Student: A lone tryptophan sits on a strand at this site, with helices nearby offering both charged and hydrophobic side chains. The target is an RloB family protein from an unclassified Bradyrhizobium, and the binder is a nanobody.

Target sequence: MELRPSTFMRVRRLRSRAQLSFATSIAFSNSEDGIENLLDDTRRRRAVRDPKRRFLVVCEGKNSEPAYLRALARWADIIIDVIAAAGTPEVIAKKAIEEATSRGVIGRRRAKLLWYERTDEVWAVFDRDEHKYYEEALRLCEQNGIGIGRSNPCFEVWIVLHFEDFHRPDDRDKVFDHLCNLCPGYEEGKGKKVDFDELLKNLNAAEERAEAQLAARSNEGSEHNPPSTTFFMLTRSVRRKTK

Starting binder: QVQLQESGGGLVAAGGSLRLSCAASGNTSIIRTMGWYRQAPGKERELVASISKYGVTKYADSVKGRFTISRDNAKNTVYLAMASLKPEDTAVYYCAAVNIFGYWWEFEDEDGINYWGQGTQVTVSS

Here is the predicted structure of the unmutated complex.
Amino acid sequence: MELRPSTFMRVRRLRSRAQLSFATSIAFSNSEDGIENLLDDTRRRRAVRDPKRRFLVVCEGKNSEPAYLRALARWADIIIDVIAAAGTPEVIAKKAIEEATSRGVIGRRRAKLLWYERTDEVWAVFDRDEHKYYEEALRLCEQNGIGIGRSNPCFEVWIVLHFEDFHRPDDRDKVFDHLCNLCPGYEEGKGKKVDFDELLKNLNAAEERAEAQLAARSNEGSEHNPPSTTFFMLTRSVRRKTK
Amino acid sequence: QVQLQESGGGLVAAGGSLRLSCAASGNTSIIRTMGWYRQAPGKERELVASISKYGVTKYADSVKGRFTISRDNAKNTVYLAMASLKPEDTAVYYCAAVNIFGYWWEFEDEDGINYWGQGTQVTVSS
């Protein structure tokens, strides 16, 4: 039989009581006889629909990651909750563990959550940096069932892969400049908008390119060497059917 | 292409110990997690233990405290030290591995295993 850490690693999040009451109230909010009959029919229709899968992502707090994740949630018709955390990979990993614990992915609080409050997966998304606790962040995530969406040198590597293969070991600034050439309007701090919904039409190609990029780095000595990303594992997880 | 080769199986009396080894060869750079499954006669194959390339270990409840998994990254070898063996530990033990490309939890899902060894018999006599 299998160990089920991923199944038990899903996090349930308590939403505001207003959201909970509203969802329940749609089914039972009116006691008037005629309206109750209509609500009963609506309740039956809603009861045949599976609840949306729910992901929590804790990320390094760049504007691109949250905006990309919002587009991904729309594309896959799922819920992605995003928490921005300033700091190192270790800080992001610890925040993700804290959220997984409070949402019942870890620990004994699971039974108190309603089905639509459940979080199925918790992910830490961060860039490779030179902080001394990078490998500890990786271990903490694995020990606690937290998915890892890491990119070296930065998340923009993942965005470049939506356009083309990419294997140059450029630093952050060069990757950013290259992306700005591929995607005019991707200037940090200029207020320009990127159409991530349009970009996601290339998601299959991006995942294949990311896999090839990661394989090349592994064959050269380390999957962590630049350029590399595991963000495609998150997008693949989003696409998997629930077992 | 990755190949897994087990060794160290055999016959042991109840309460005894054995140490299994599994050496990986071929394109070992893409291996993320290695570990062990076992299958007793007439039963489904079940997860025993796993160890990631970062040293994170997981164990089935039935073996916690008795079995220890470890990994020598330089030799691409994983070990299963089995102590306090019981007759119900009798099974064919299979080395298993998943690569770095798939779904995050694929080792815990038997269908997600990318590479299997040939198996080694462990028999625990009463």

How do they meet?

Tutor: That tryptophan is the target's Trp123. In the binder's CDR3 loop, Trp104 rests against it, while Ile100 and Phe101 lie against target Leu214. CDR2 gathers around target Glu142, and CDR1 reaches target Ser218 and Asn219. All structures and outcomes here are computed predictions, judged at the interface, rather than measurements.

Student: With the starting binder as the baseline, true or false: V56L with E108L would boost affinity.

Tutor: False; predicted affinity stays level, and the baseline stands. In CDR2, Leu56 keeps valine's contact with target Glu142 but loses Arg139 and Gln143. In CDR3, Glu108 has no steady partner, and leucine only grazes target Leu114 and Trp115. The binder shifts, bringing its Tyr103 to target Trp123 and the Ile148 backbone, but its Arg32 near the similarly charged target Arg150. Gains and losses may cancel.

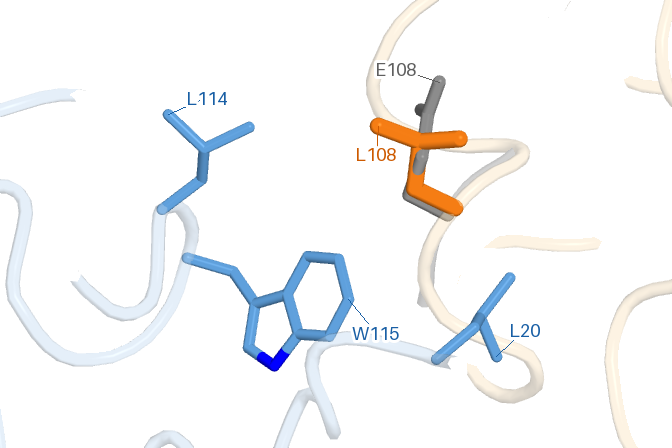
E108L near target Leu20, Leu114 and Trp115, with the old binder laid onto the new pose, the old side chain gray, the new orange and target residues blue. Here and below, any dashes link polar atoms that lie close in one sampled model; the description keeps to bonds found in a majority of the models.

Student: How does W104G alter the interaction?

Tutor: The predicted interaction is diminished, so Trp104 stays. Its rings lie against target Trp123, Glu142, Gly147 and Ile148, whereas glycine holds no lasting contact and the binder moves. Removing the side chain probably leaves that surface uncovered.

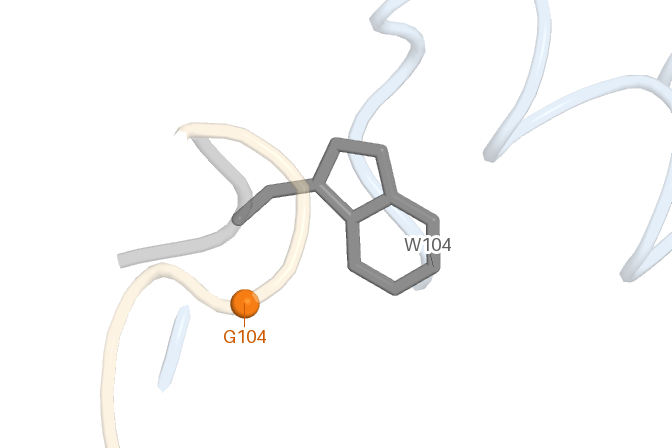
W104G, with the old binder laid onto the new pose and no target residue close enough to draw.

Student: What's the binding verdict on S52N with Y103E?

Tutor: Unfavorable: much weaker predicted binding, and neither is kept. In the baseline, CDR2's Ser52 hydrogen-bonds to target Glu142, and CDR3's Tyr103 leans on target Ser237 and Arg240. The mutant cannot be placed reliably, so contacts cannot tell us which mutation is responsible.

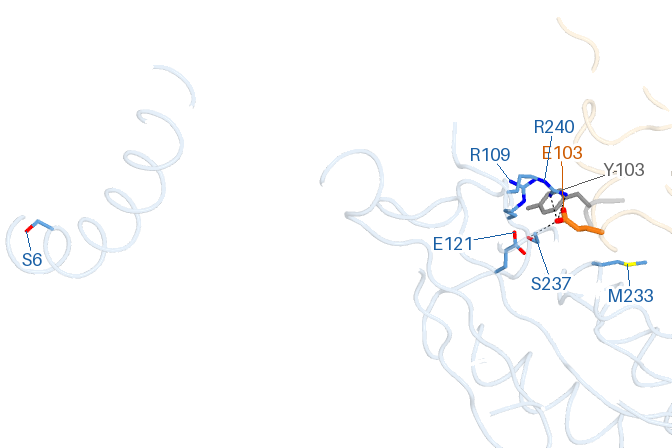
Y103E with target residues including Glu121, Met233, Ser237 and Arg240.

Student: True or false: S29M with V56L would raise affinity.

Tutor: False; modelled affinity goes down, and both are dropped. CDR1's Ser29 touches target Ser218 and hydrogen-bonds to Asn219. Methionine instead bonds through its backbone to Ser218 and touches target Gly221. Binder Leu56 loses target Arg139 but keeps Glu142 and Gln143. The shifted pose adds CDR3 contacts with target Trp123 and Gly147, apparently without compensating, and neither mutation can be blamed alone.

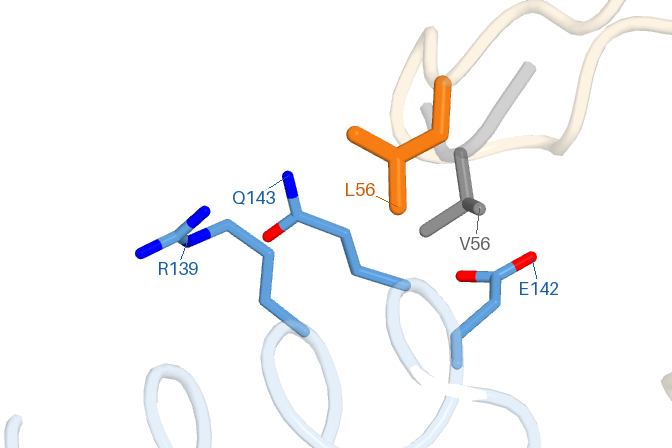
V56L beside target Arg139, Glu142 and Gln143.

Student: What does I100Y do to the interaction?

Tutor: It is predicted to be greatly diminished, so Ile100 remains. That CDR3 residue nestles against target Leu214 and Glu223, and with tyrosine no dependable pose emerges. The longer aromatic side chain may not fit there.

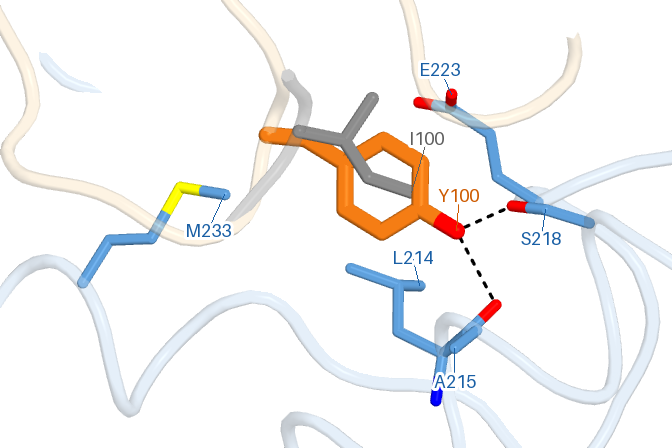
I100Y with target Leu214, Ala215, Ser218, Glu223 and Met233.

Student: What's the verdict on Y59V?

Tutor: Indifferent: no real change in computed binding, and the baseline holds. Neither side chain at this CDR2 position steadily touches the target. The pose adjusts, bringing binder Tyr103 to target Glu121 and binder Trp105 to target Ile146 and Gly147, without evident benefit.

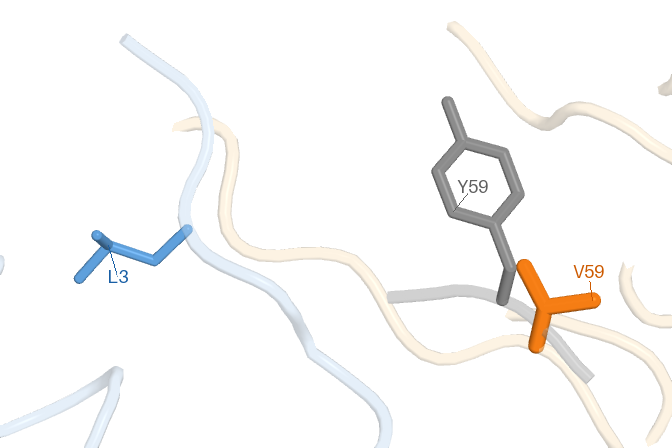
Y59V with target Leu3.

Student: True or false: Y54F with Y103E would boost affinity.

Tutor: True, predicted affinity goes up, and this mutant becomes the baseline. In CDR2, Phe54 gives up tyrosine's hydrogen bond to target His224, keeps Leu138 and Glu142, and adds Glu135. Binder residue 103 leaves target Ser237 and Arg240 for Trp123. As the pose shifts, binder Trp104 gains target Gly145, and binder Trp105 gains target Trp123 and Gly147.

Better seating of CDR3 may explain the gain, though neither mutation earns separate credit. Since Y103E is acceptable here, suspicion for the earlier loss moves toward S52N.

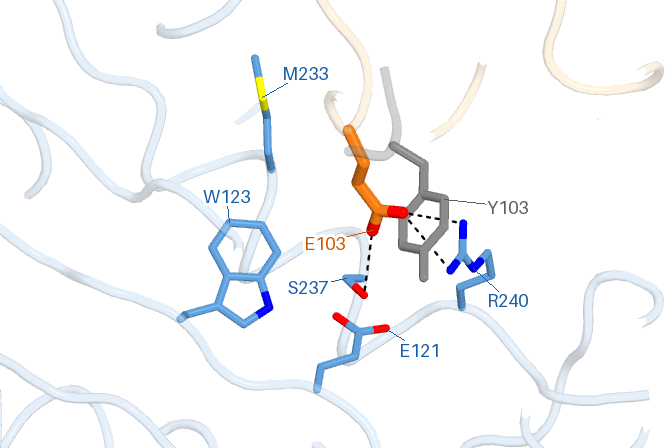
Y103E with target Trp123, Ser237 and Arg240, the old binder laid onto the new pose.

Student: How do V56K and D109Q together alter the interaction?

Tutor: The modelled interaction is sharply diminished, and neither carries forward. Binder Val56 lies against target Arg139, Glu142 and Gln143. Lysine touches Gln143 and hydrogen-bonds to the backbones of Glu142 and Gln143, but its positive charge may sit poorly near Arg139. CDR3 position 109 has no stable partner in this baseline or the mutant. CDR1 also rearranges, with Asn27 replacing Ser29 as the partner of target Asn219, so the cause is uncertain.

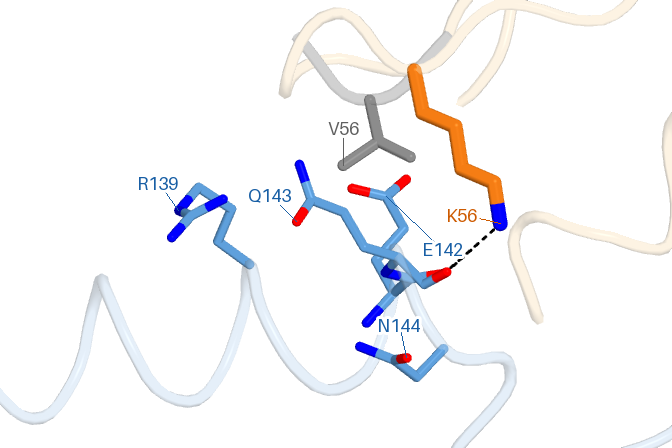
V56K beside target Arg139, Glu142, Gln143 and Asn144.

Student: What's the binding verdict on S52H with I100V?

Tutor: Unfavorable: far weaker binding is expected, so the baseline stays. There is no trustworthy pose to inspect. Histidine could disrupt binder Ser52's hydrogen bond to target Glu142, while valine offers one carbon less than Ile100 against target Leu214 and Glu223. This pair cannot separate those possibilities.

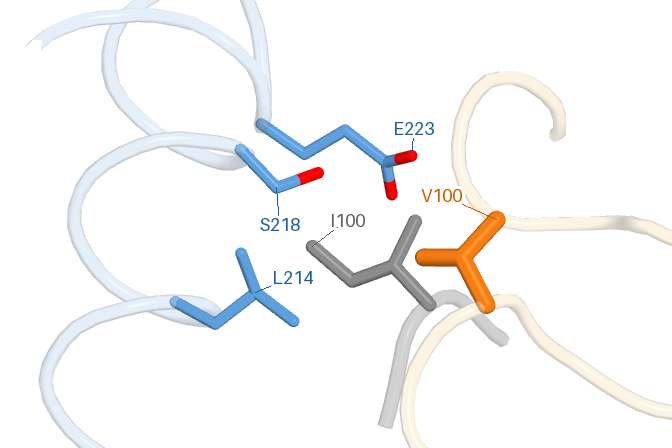
I100V with target Leu214, Ser218 and Glu223.

Student: True or false: S29Q would increase affinity.

Tutor: False; computed affinity stays level, and serine is retained. Glutamine preserves the hydrogen bond from the binder's backbone to target Ser218, but loses the packing there and the bond to Asn219. Those two contacts therefore seem dispensable.

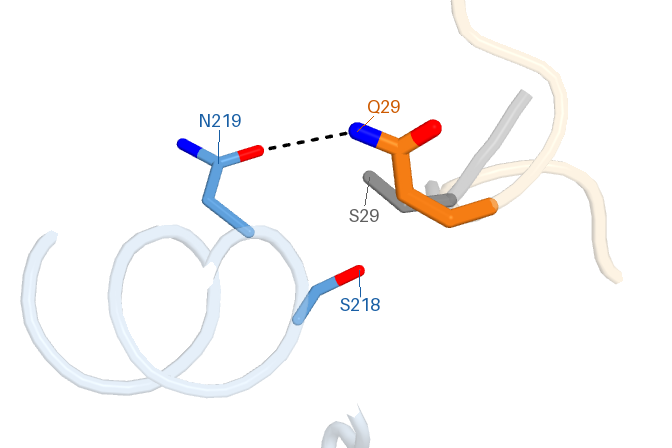
S29Q beside target Ser218 and Asn219.

Student: How does E106P change the interaction?

Tutor: It is greatly diminished in the prediction, and proline is rejected. CDR3's Glu106 forms a salt bridge with target Arg240 in the baseline, while the mutant finds no convincing placement. Proline both removes the charge and restricts the backbone, and either could matter.

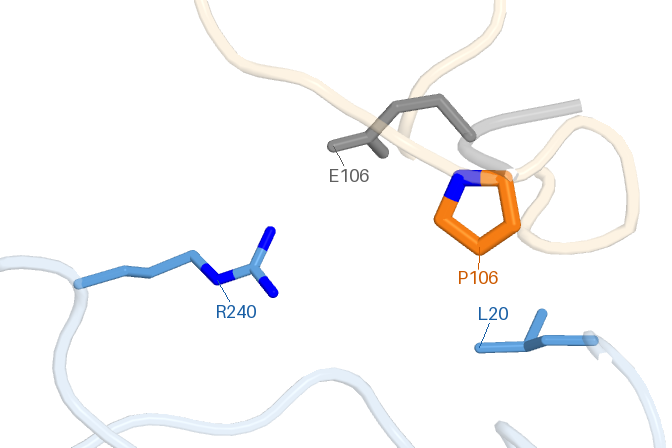
E106P with target Leu20 and Arg240, the mutant laid onto the baseline pose.

Student: What's the verdict on S52H alone?

Tutor: Unfavorable: much weaker predicted binding, so Ser52 stays. Again the pose is unresolved, showing that histidine suffices for a large loss without I100V. Serine's small hydroxyl group probably reaches target Glu142 in a space too tight for larger residues, which would also fit the mutant containing S52N.

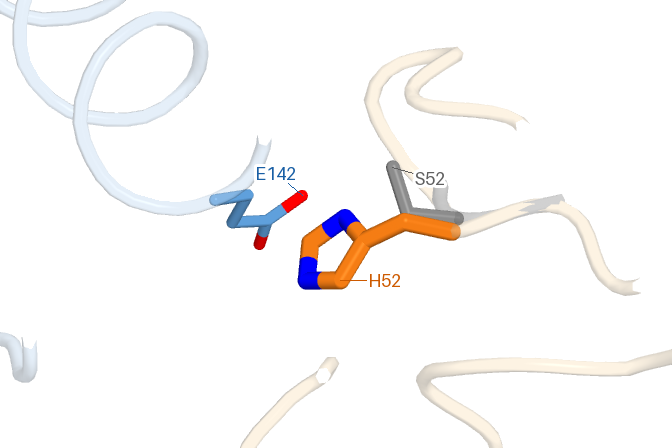
S52H with target Glu142, the mutant laid onto the baseline pose.

Student: True or false: E108M would boost affinity.

Tutor: True, modelled affinity goes up, and Met108 joins the baseline. Neither glutamate nor methionine at this CDR3 position holds a steady target contact, so direct contacts do not explain it. The binder shifts and its Trp105 gains target Ile146, suggesting an indirect effect on the loop. Leucine here, paired with V56L, brings no gain, so hydrophobicity alone may not suffice.

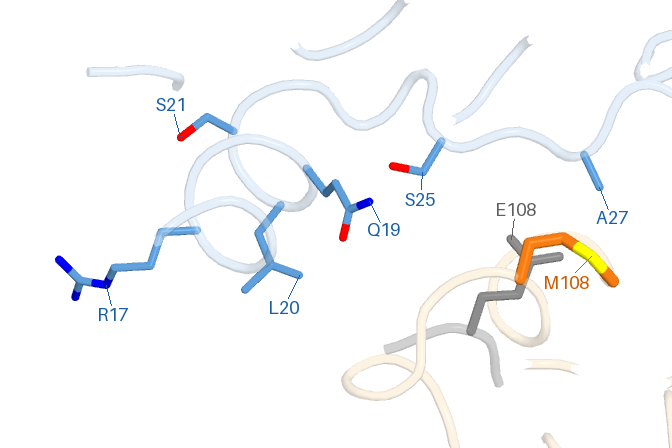
E108M with target residues including Arg17, Gln19 and Leu20.

Student: How do F54G and E106L alter the interaction?

Tutor: The predicted interaction is severely diminished, and both are discarded. Glycine loses the ring's contacts with target Glu135 and Leu138, and leucine loses the salt bridge to target Arg240. In the altered pose, binder Phe101 leaves target Leu214, and binder Arg32 trades target Glu142 for Glu223, approaching the positive Arg150. Either mutation could be removing an anchor.

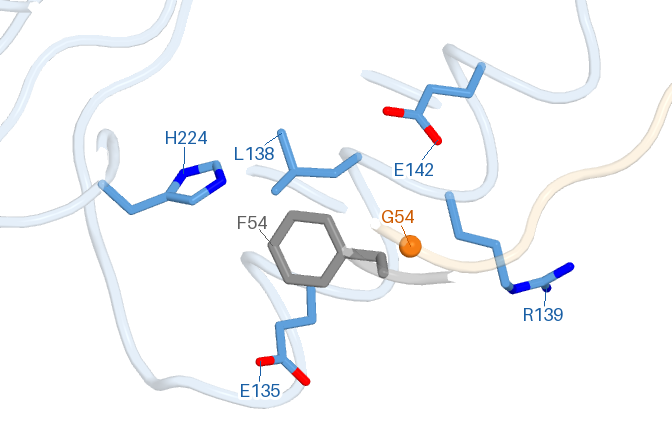
F54G with target Glu135, Leu138, Arg139, Glu142 and His224.

Student: What's the binding verdict on K53H with D109N?

Tutor: Unfavorable: far weaker computed binding, leaving the baseline unchanged. CDR2's Lys53 forms a salt bridge with target Glu223, whereas the shorter, mostly neutral histidine just brushes target His224. Binder position 109 goes from no steady contact to grazing target Ser6 and Arg10. Binder Phe54 loses target Glu135, and binder Arg32 again swings from target Glu142 toward Glu223 and Arg150. Losing lysine's bridge is a plausible cause, though it is not isolated.

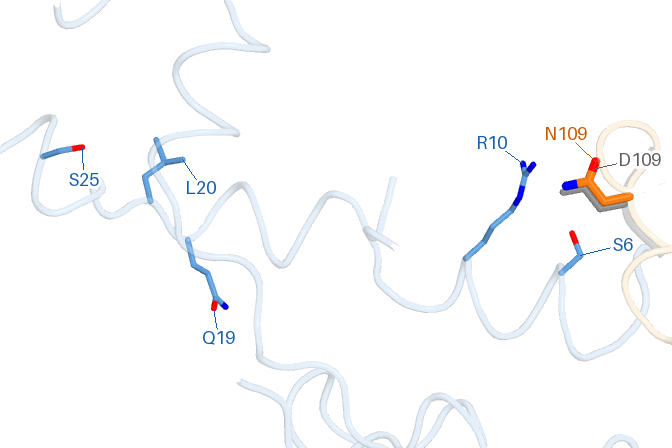
D109N with target residues including Ser6 and Arg10.

Student: True or false: W104F would raise affinity.

Tutor: True, predicted affinity rises, and Phe104 enters the baseline. Before this mutation, binder Trp104 touches target Glu142 and Gly145; phenylalanine keeps both and adds Cys141 and Ile146. With the accompanying shift, binder Lys58 hydrogen-bonds to the backbone of target Gln143, and binder Trp105 reaches Gly145. Taken with W104G, this suggests that the spot needs filling and a single ring fits more snugly than two.

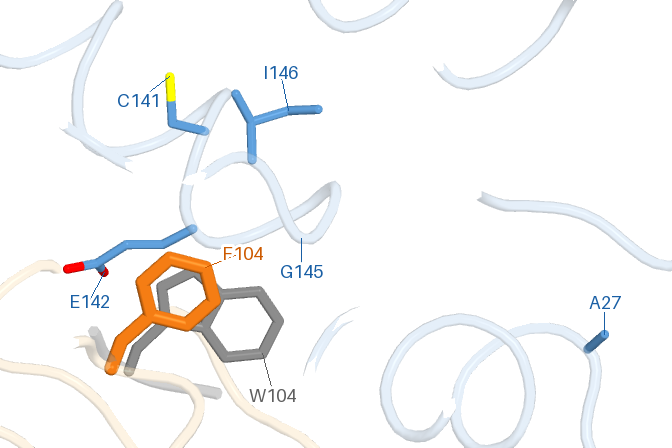
W104F with target Cys141, Glu142, Gly145 and Ile146.

Student: How does F101N alter the interaction?

Tutor: The modelled interaction is greatly diminished, so Phe101 stays. Its ring spans Glu211, Leu214 and Ala215 on a target helix. Asparagine keeps only Glu211, adding a hydrogen bond that apparently cannot replace the hydrophobic packing. Binder Arg32 once more leaves target Glu142 for Glu223, close to Arg150.

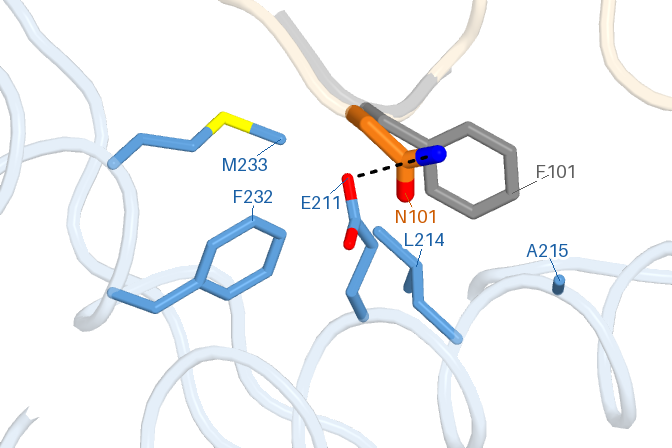
F101N with target Glu211, Leu214, Ala215, Phe232 and Met233.

Student: Which design is best overall?

Tutor: The one carrying Y54F, Y103E, W104F and E108M. It is predicted to bind far better than the starting nanobody, with a confidently modelled interface.

Final binder: QVQLQESGGGLVAAGGSLRLSCAASGNTSIIRTMGWYRQAPGKERELVASISKFGVTKYADSVKGRFTISRDNAKNTVYLAMASLKPEDTAVYYCAAVNIFGEFWEFMDEDGINYWGQGTQVTVSS

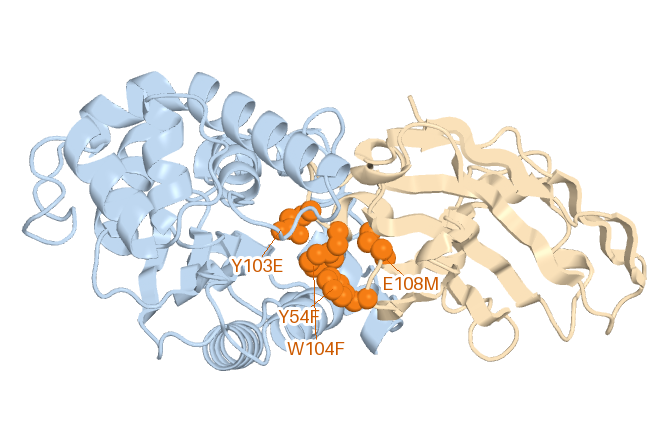
The whole final complex, with the target pale blue, the binder pale orange and side chains that differ from the start as orange spheres.

Student: So what does this target want from a binder?

Tutor: The predictions favor well-sized hydrophobic side chains on three patches. Binder Phe54 and Val56 cover the target helix around Leu138 and Glu142. Binder Ile100 and Phe101 cover the region around target Leu214. Binder Phe104 and Trp105 cover target Cys141, Gly145 to Gly147, and Trp123.

Around these, they favor matched polar partners: the binder's small Ser52 and positive Arg32 for target Glu142, its Lys53 for target Glu223, and its Glu106 for target Arg240. Binder Glu103 lies against Trp123 and bonds to the backbone of target Ile148, while binder Met108 seems to help indirectly. Binder positions 29 and 59 tolerate at least some change.

The predictions argue against extra bulk at binder positions 52 and 100, a small polar residue at 101, glycine at 104 and proline at 106. Less certainly, because the evidence comes from paired mutations, they discourage removing the ring at 54, losing the positive charge at 53 or adding one at 56.